# Designing a nanobody against a surface-adhesin protein E-like domain

The target is a surface-adhesin protein E-like domain-containing protein from Pseudomonadota, possibly shown here as a single domain. The site spans several strands, neighboring loops and a helix near the C-terminus.

Target sequence: MNKLITVILGLLLSSACYASGNWVKIMENEDAVLFLDKDSITQTQVEHVKRAELIFNNKKNAYSTVTVYEINCKSKQDHRVKISDYEKADAQGKLLGSQVINEPLEPADQRAVDLICH

Starting nanobody: QVQLAESGGGLVQAGGSLRLSCAASGRTFRLGTDGWFRQAPGKERDFVAGIGFFSGEPYYADSVKGRFTITRDNYKNTLYLQMDSLKPEDTAVYYCKGYWVDKKKGRLRIVWGQGTLVTVSS

The predicted pose of the binder on its target:
Amino acid sequence: MNKLITVILGLLLSSACYASGNWVKIMENEDAVLFLDKDSITQTQVEHVKRAELIFNNKKNAYSTVTVYEINCKSKQDHRVKISDYEKADAQGKLLGSQVINEPLEPADQRAVDLICH
Amino acid sequence: QVQLAESGGGLVQAGGSLRLSCAASGRTFRLGTDGWFRQAPGKERDFVAGIGFFSGEPYYADSVKGRFTITRDNYKNTLYLQMDSLKPEDTAVYYCKGYWVDKKKGRLRIVWGQGTLVTVSS
């Protein structure tokens, strides 16, 4: 099922890890659930800056939204840099559109540091 | 579409207090980081306070810790910023930022308000 997610995150094979199941639930309410895709975590070209994908699933319909998150693991600041909409839940189906976002930097949540910075 | 409307700005003397509100029309503040930012003349827009996307807990810029309190009323779909012990350095246009879900499309969107001016006189 989630082998597509493994392909999106590049080729990482661990015999003990089912890569499609390596999502951490960050938040859930009556309308939506939000995941961090741990296999999406990558080192960017900028020293100390890592990138990760957060997947938002709407509970009422099939669409999903992925935001690209960047965190500086030294300065402990972060922001979102991109938002993309998908036709189906779990970032599946056709990419419907993308938008680069210019969010100001903010202090990183300690949980985000713990999950993303290693 | 969702609009965010800040209110509660104004002129106040140093040491005073203001409470900012950010009301969402047409949608709810239900997800992720909901936050306040400010922009002083000639400066970039800087983070003030937010509700943590990963933890769900309030967090603050160092310059406002202990003086400002962010809260969210999910029933009223309103984000608040209580600002106490105000200083002239707090003078800025204050913006709220929210995440909301378009009910028809189910898309997550990021929206900024138009801003409310806070002036703190000496």

Numbering runs sequentially along each chain, without an antibody scheme. Each design edits the incumbent, the best binder so far, and is compared with it. All structures and binding effects are computed, not measured, and may be mistaken.

## Design 1

What does L31T + L108T, in CDR1 and CDR3, do?

Predicted affinity is lower. In the incumbent, L31 rests on target A32 and F56, while L108 packs against target F56 and T65 and makes a backbone hydrogen bond to T65. Smaller, polar threonines may cover this surface poorly, but the variant has no reliable pose, and neither edit is isolated.

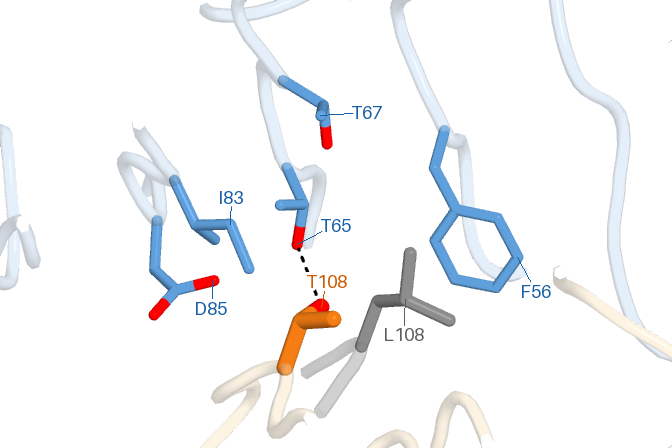
L108T near target F56, T65 and D85, with the old side chain gray, the new one orange and target residues blue. Each close-up shows one of several predicted models, with close polar atoms joined by dashes; only those that persist from model to model count as bonds in the text.

## Design 2

How does R30G + R107L, in CDR1 and CDR3, fare?

The pair is expected to help and becomes the incumbent. The arginines give up salt bridges to target D31 and D85, respectively. G30 only grazes target M27, while L107 stays against D85 and adds packing on target Y63. Binder T33 also gains a hydrogen bond to target E106. Exposed salt bridges may be worth less than this new fit, though the credit cannot be divided.

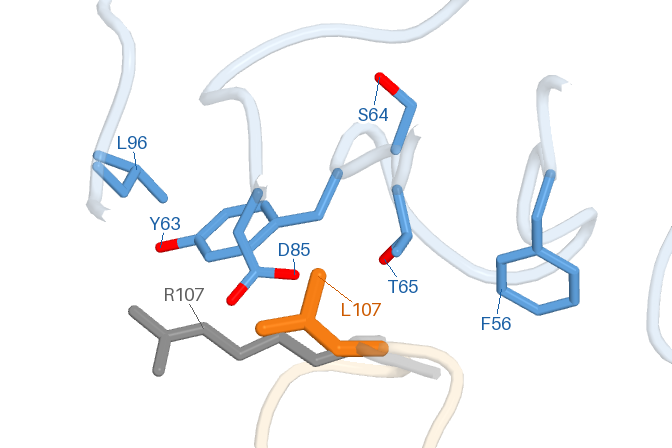
R107L beside target Y63 and D85.

## Design 3

What follows from V101Y in CDR3?

The calculation disfavors it. Valine packs on target F56, whereas tyrosine only brushes target N58. Binder K105 also loses its packing on target Y63, suggesting that the larger ring disturbs the loop.

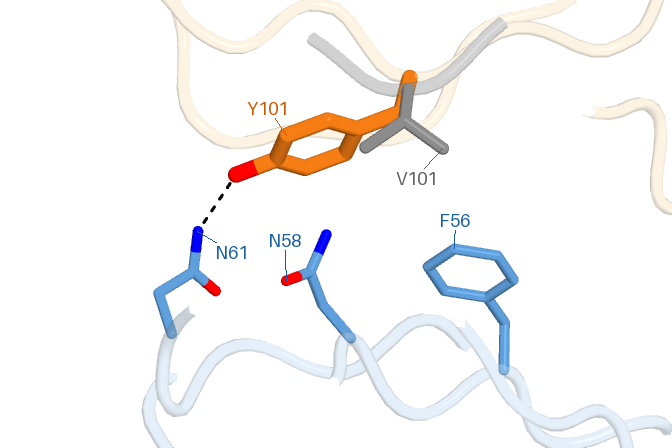
V101Y near target F56, N58 and N61.

## Design 4

What about F54S + G106T, in CDR2 and CDR3?

The pair is predicted to weaken binding sharply. Binder F54 had nestled among target I26, Y69, D109, R111, A112 and L115, a pocket too large for serine to fill. G106 had made a backbone hydrogen bond to target N58. No dependable pose emerges, and either edit could be responsible.

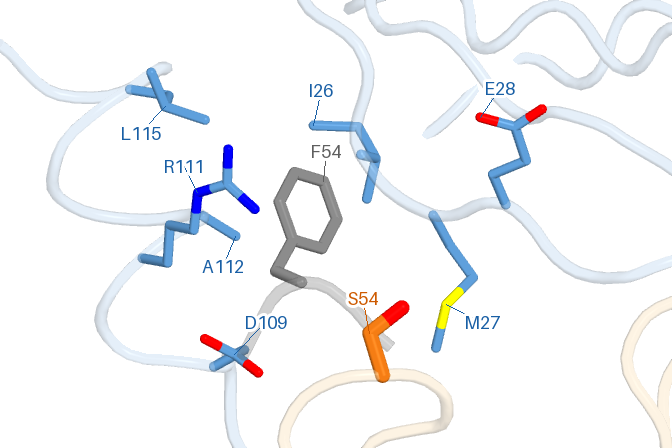
F54S, laid onto the earlier design's pose, among target I26, R111, A112 and L115.

## Design 5

How does G106W alone compare?

Its predicted effect is strongly negative. The new pose is too uncertain to show what becomes of glycine's backbone bond to target N58. Plausibly this part of CDR3 lacks room for a side chain, or needs a backbone shape that glycine adopts most easily.

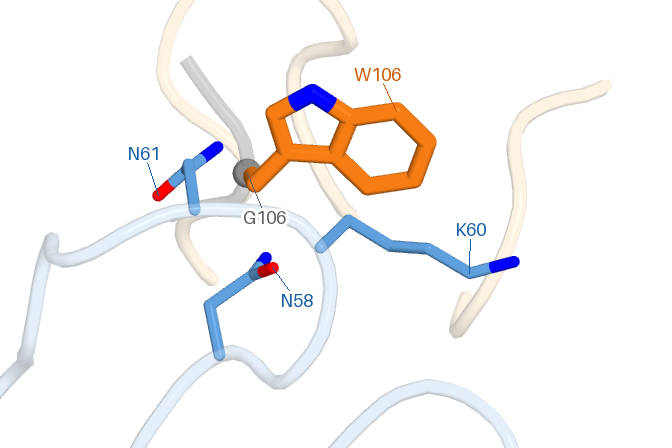
G106W near target N58, K60 and N61.

## Design 6

What does the CDR3 pair K105R + L107I do?

It is expected to hurt. R105 still leans on target Y63 but lacks lysine's backbone hydrogen bond to target N61. I107 touches target Y63 and D85, just as leucine does. The contacts explain little, and the cost cannot be assigned to either edit.

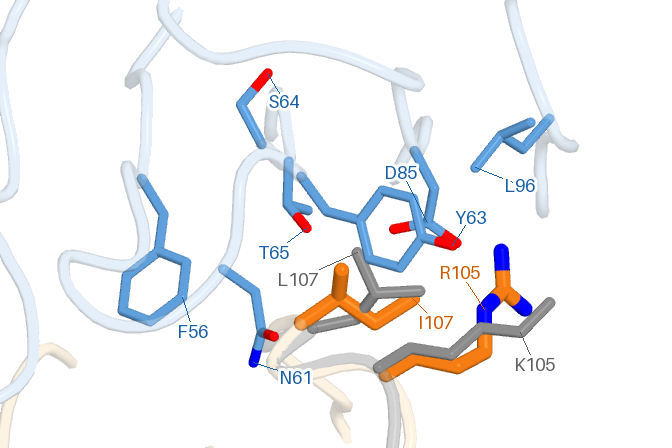
K105R + L107I near target N61, Y63 and D85.

## Design 7

Where does V101Y + L108T lead?

Predicted affinity is much lower. Both CDR3 positions leave target F56. Y101 moves to target Y63, while T108 packs on target I83 and hydrogen-bonds to target T65, D85 and Q99. The new polar contacts apparently cannot replace the nonpolar cover on F56.

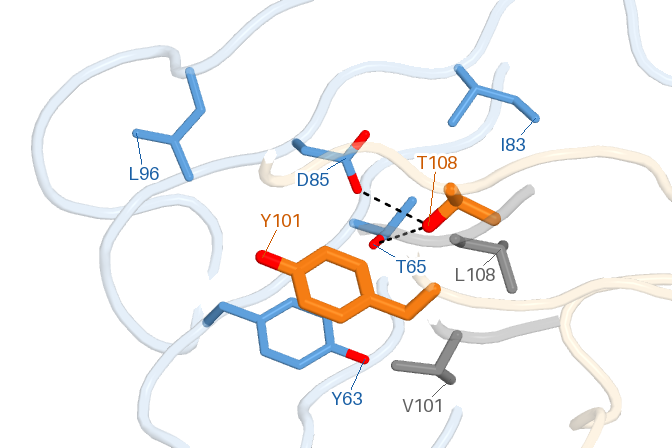
V101Y + L108T near target Y63, T65 and D85, with the old binder laid onto the new pose.

## Design 8

How does G106Q + L108T fare?

The calculation strongly disfavors it. Q106 trades glycine's backbone bond to target N58 for hydrogen bonds to target N61 and Y63. T108 makes only glancing contact with target F56 and T65, where leucine had packed. A rearranged CDR3 may be the cause, with either edit contributing.

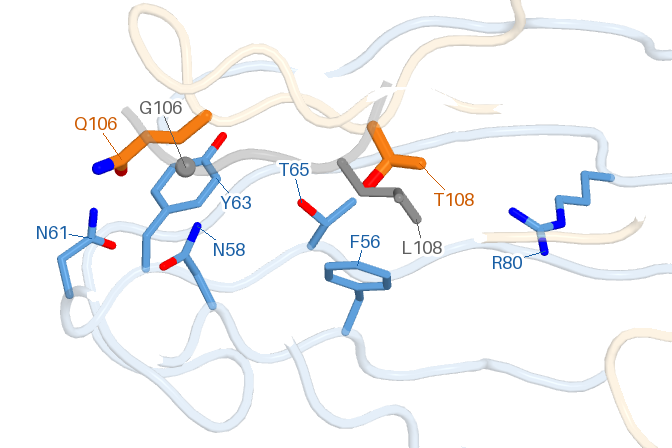
G106Q + L108T near target F56, N58, N61, Y63 and T65.

## Design 9

What happens with F54R in CDR2?

It is predicted to weaken binding greatly. Of phenylalanine's pocket partners, arginine keeps only target R111, which shares its positive charge. The pose shifts, and binder S55 loses its backbone bond to target D109. This single edit suggests that the pocket needs nonpolar bulk.

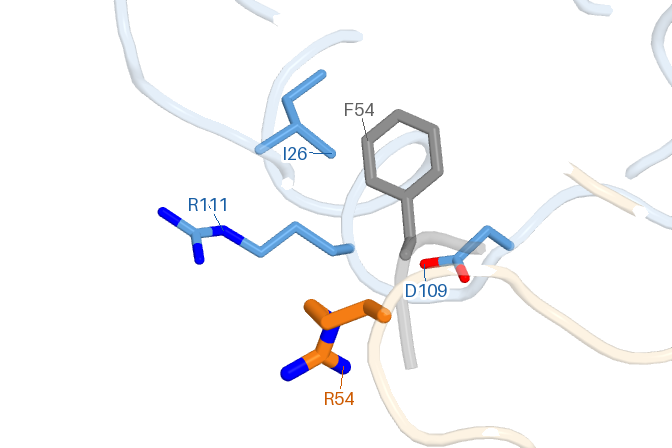
F54R near target I26, D109 and R111, with the old binder laid onto the new pose.

## Design 10

And F53Y, one position earlier?

Predicted affinity is higher, so the edit is carried forward. Tyrosine keeps the ring's packing on target L34, L54 and R80 but loses I26, while binder I110 gains contact with target E103. The hydroxyl may suit the pocket's polar edge, but it makes no identified hydrogen bond, leaving the gain largely unexplained.

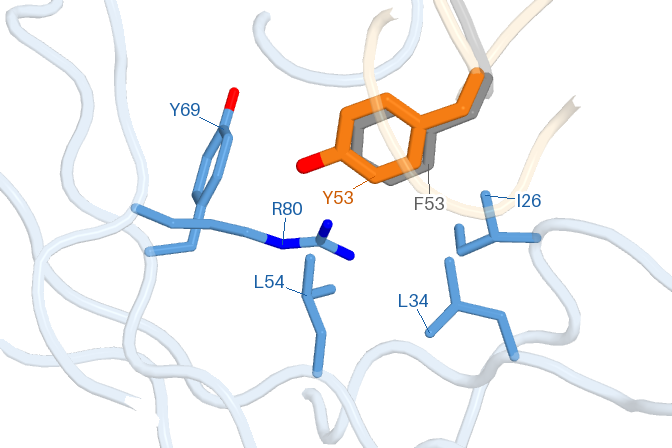
F53Y among target I26, L34, L54 and R80.

## Design 11

What does L108T do by itself?

It is expected to hurt badly. Threonine hydrogen-bonds to target T65 and D85 and packs on target I83, but lacks leucine's contact with target F56 and its backbone bond to T65. Binder V101 leaves F56 too. With the edit isolated, leucine appears to hold CDR3 against this aromatic patch.

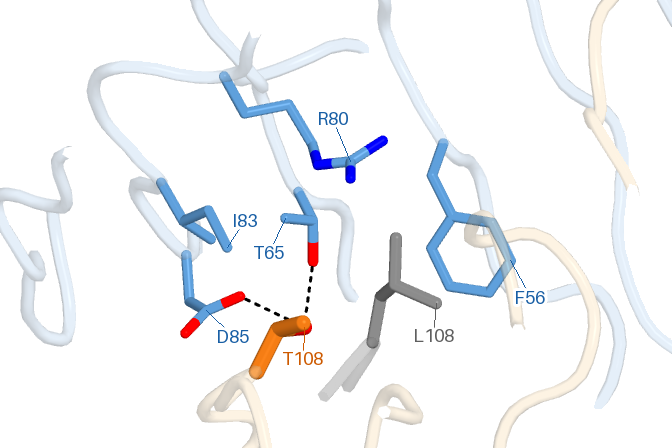
L108T near target F56, T65, I83 and D85.

## Design 12

How does S55D in CDR2 compare?

The predicted effect is positive, and this becomes the incumbent. Aspartate keeps serine's backbone bond to target D109, loses the side-chain bond, and gains one to the backbone of target Q110. Binder Y53 and F54 add backbone bonds to D109. Carboxylates suit the exposed amide groups at the start of a helix, which may outweigh repulsion from D109.

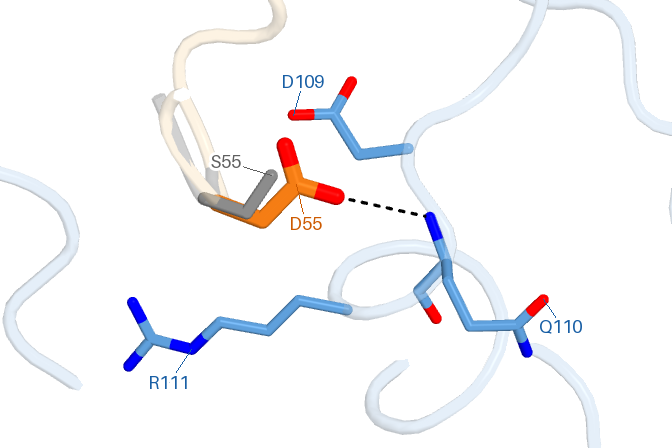
S55D beside target D109, Q110 and R111.

## Design 13

What comes of T33R in CDR1?

Predicted affinity falls steeply. Threonine packs on target E106 and hydrogen-bonds to it. Arginine forms salt bridges with target D78 and E106 and a hydrogen bond to target Y69, but approaches the like-charged target R80. Binder L31 and D55 lose their bonds to target R80 and Q110, respectively. Crowding and repulsion probably cancel the attractions.

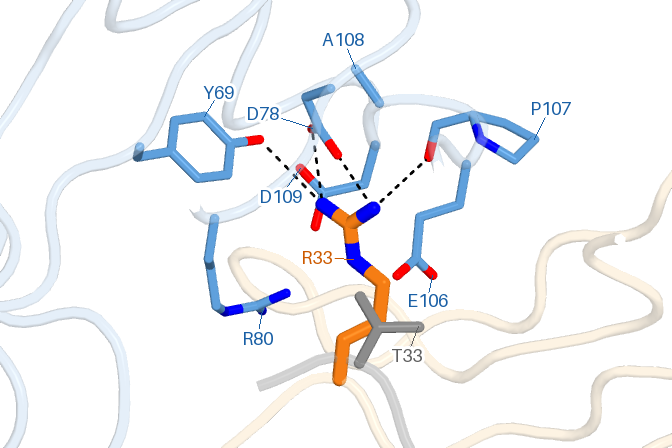
T33R among target Y69, D78, R80 and E106.

## Design 14

How does L108T fare with D55 present?

It is again strongly disfavored by the calculation. Threonine bonds to target T65 and D85 but gives up target F56. The pose shifts, and binder T33 leaves target E106. The CDR2 edit evidently does not make up for the missing leucine.

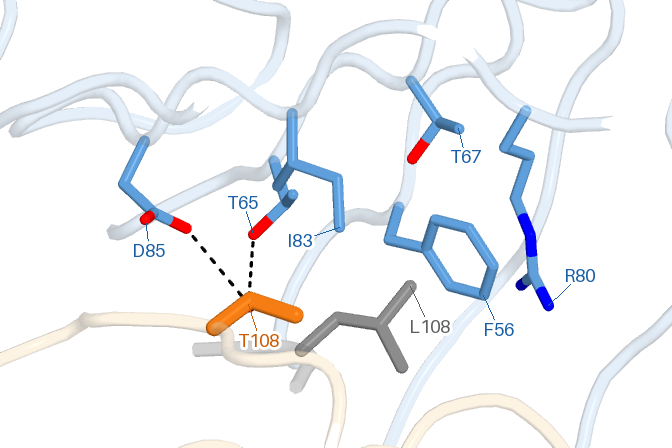
L108T near target F56, T65, R80 and D85.

## Design 15

What does L31T + G106R do?

The predicted effect is strongly negative. L31 had packed on target M27 and F56, with a backbone bond to target R80, but T31 holds no lasting contact. Binder F29 moves onto F56. R106 lies against target Y63, whereas glycine had skimmed target F56, N58 and N61. Lost packing and a disturbed CDR3 are both plausible causes.

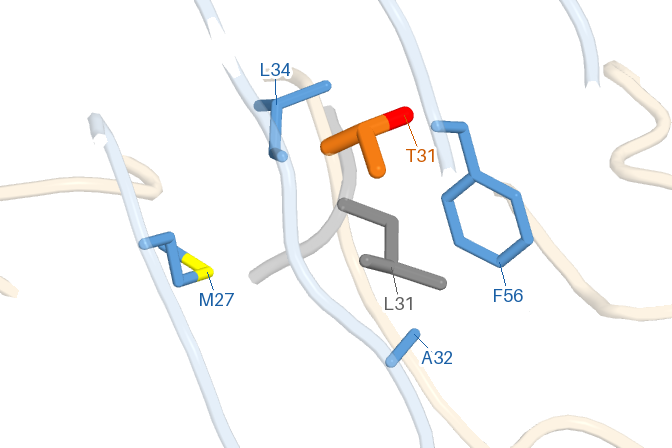
L31T near target M27, A32, L34 and F56.

## Design 16

How does V101Y compare on the present incumbent?

It is predicted to weaken binding. This time tyrosine keeps valine's contact with target F56 and adds N58. However, binder L107 leaves target Y63, and L108 loses its backbone bond to target T65. Even when the ring reaches F56, it seems to unsettle its neighbors.

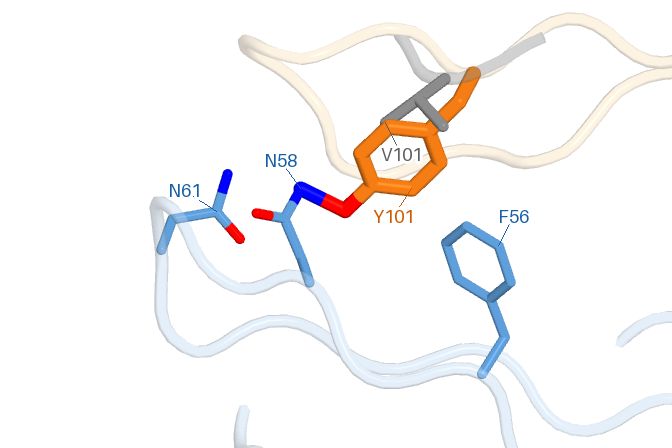
V101Y beside target F56, N58 and N61.

## The overall best

Design 12 is the best, carrying R30G + F53Y + S55D + R107L. Its predicted affinity is far higher than that of the start, and its interface is modelled with confidence.

Final nanobody: QVQLAESGGGLVQAGGSLRLSCAASGRTFGLGTDGWFRQAPGKERDFVAGIGYFDGEPYYADSVKGRFTITRDNYKNTLYLQMDSLKPEDTAVYYCKGYWVDKKKGLLRIVWGQGTLVTVSS

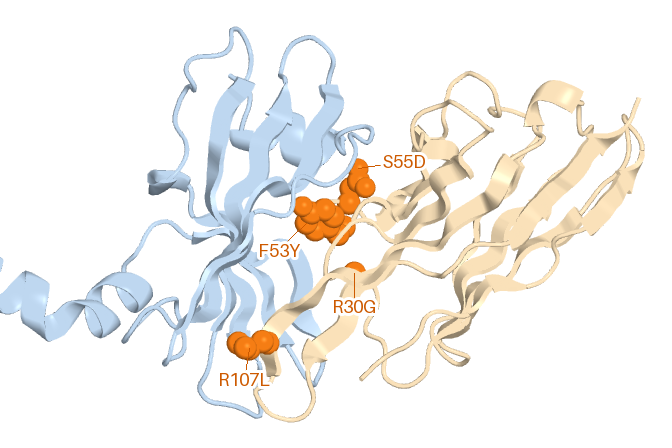
The final complex, with the target pale blue, the binder pale orange and side chains that differ from the start as orange spheres.

## What this target wants

The predictions favor an aromatic CDR2, with F54 filling the pocket by target I26, Y69 and L115, and Y53 lying on target L34, L54 and R80. Beside them, D55 suits the start of the target helix.

Around target F56, they favor leucine at binder position 108 and compact valine at 101. Binder L31 also packs there, though it is never edited alone. Glycine is preferred at 106, and the small, polar T33 suits target E106. G30 and L107 are supported only as a pair.

Other modelled contacts go untested: binder F37, F47 and W112 cover the target loop from P104 to P107, while binder K97 pairs with target E103 and E106, and binder R109 with target D85.

The calculations argue against arginine at binder positions 33 and 54, tyrosine at 101, bulk at 106 and threonine at 108. Here they generally favor keeping nonpolar packing and backbone hydrogen bonds over adding polar contacts that displace them.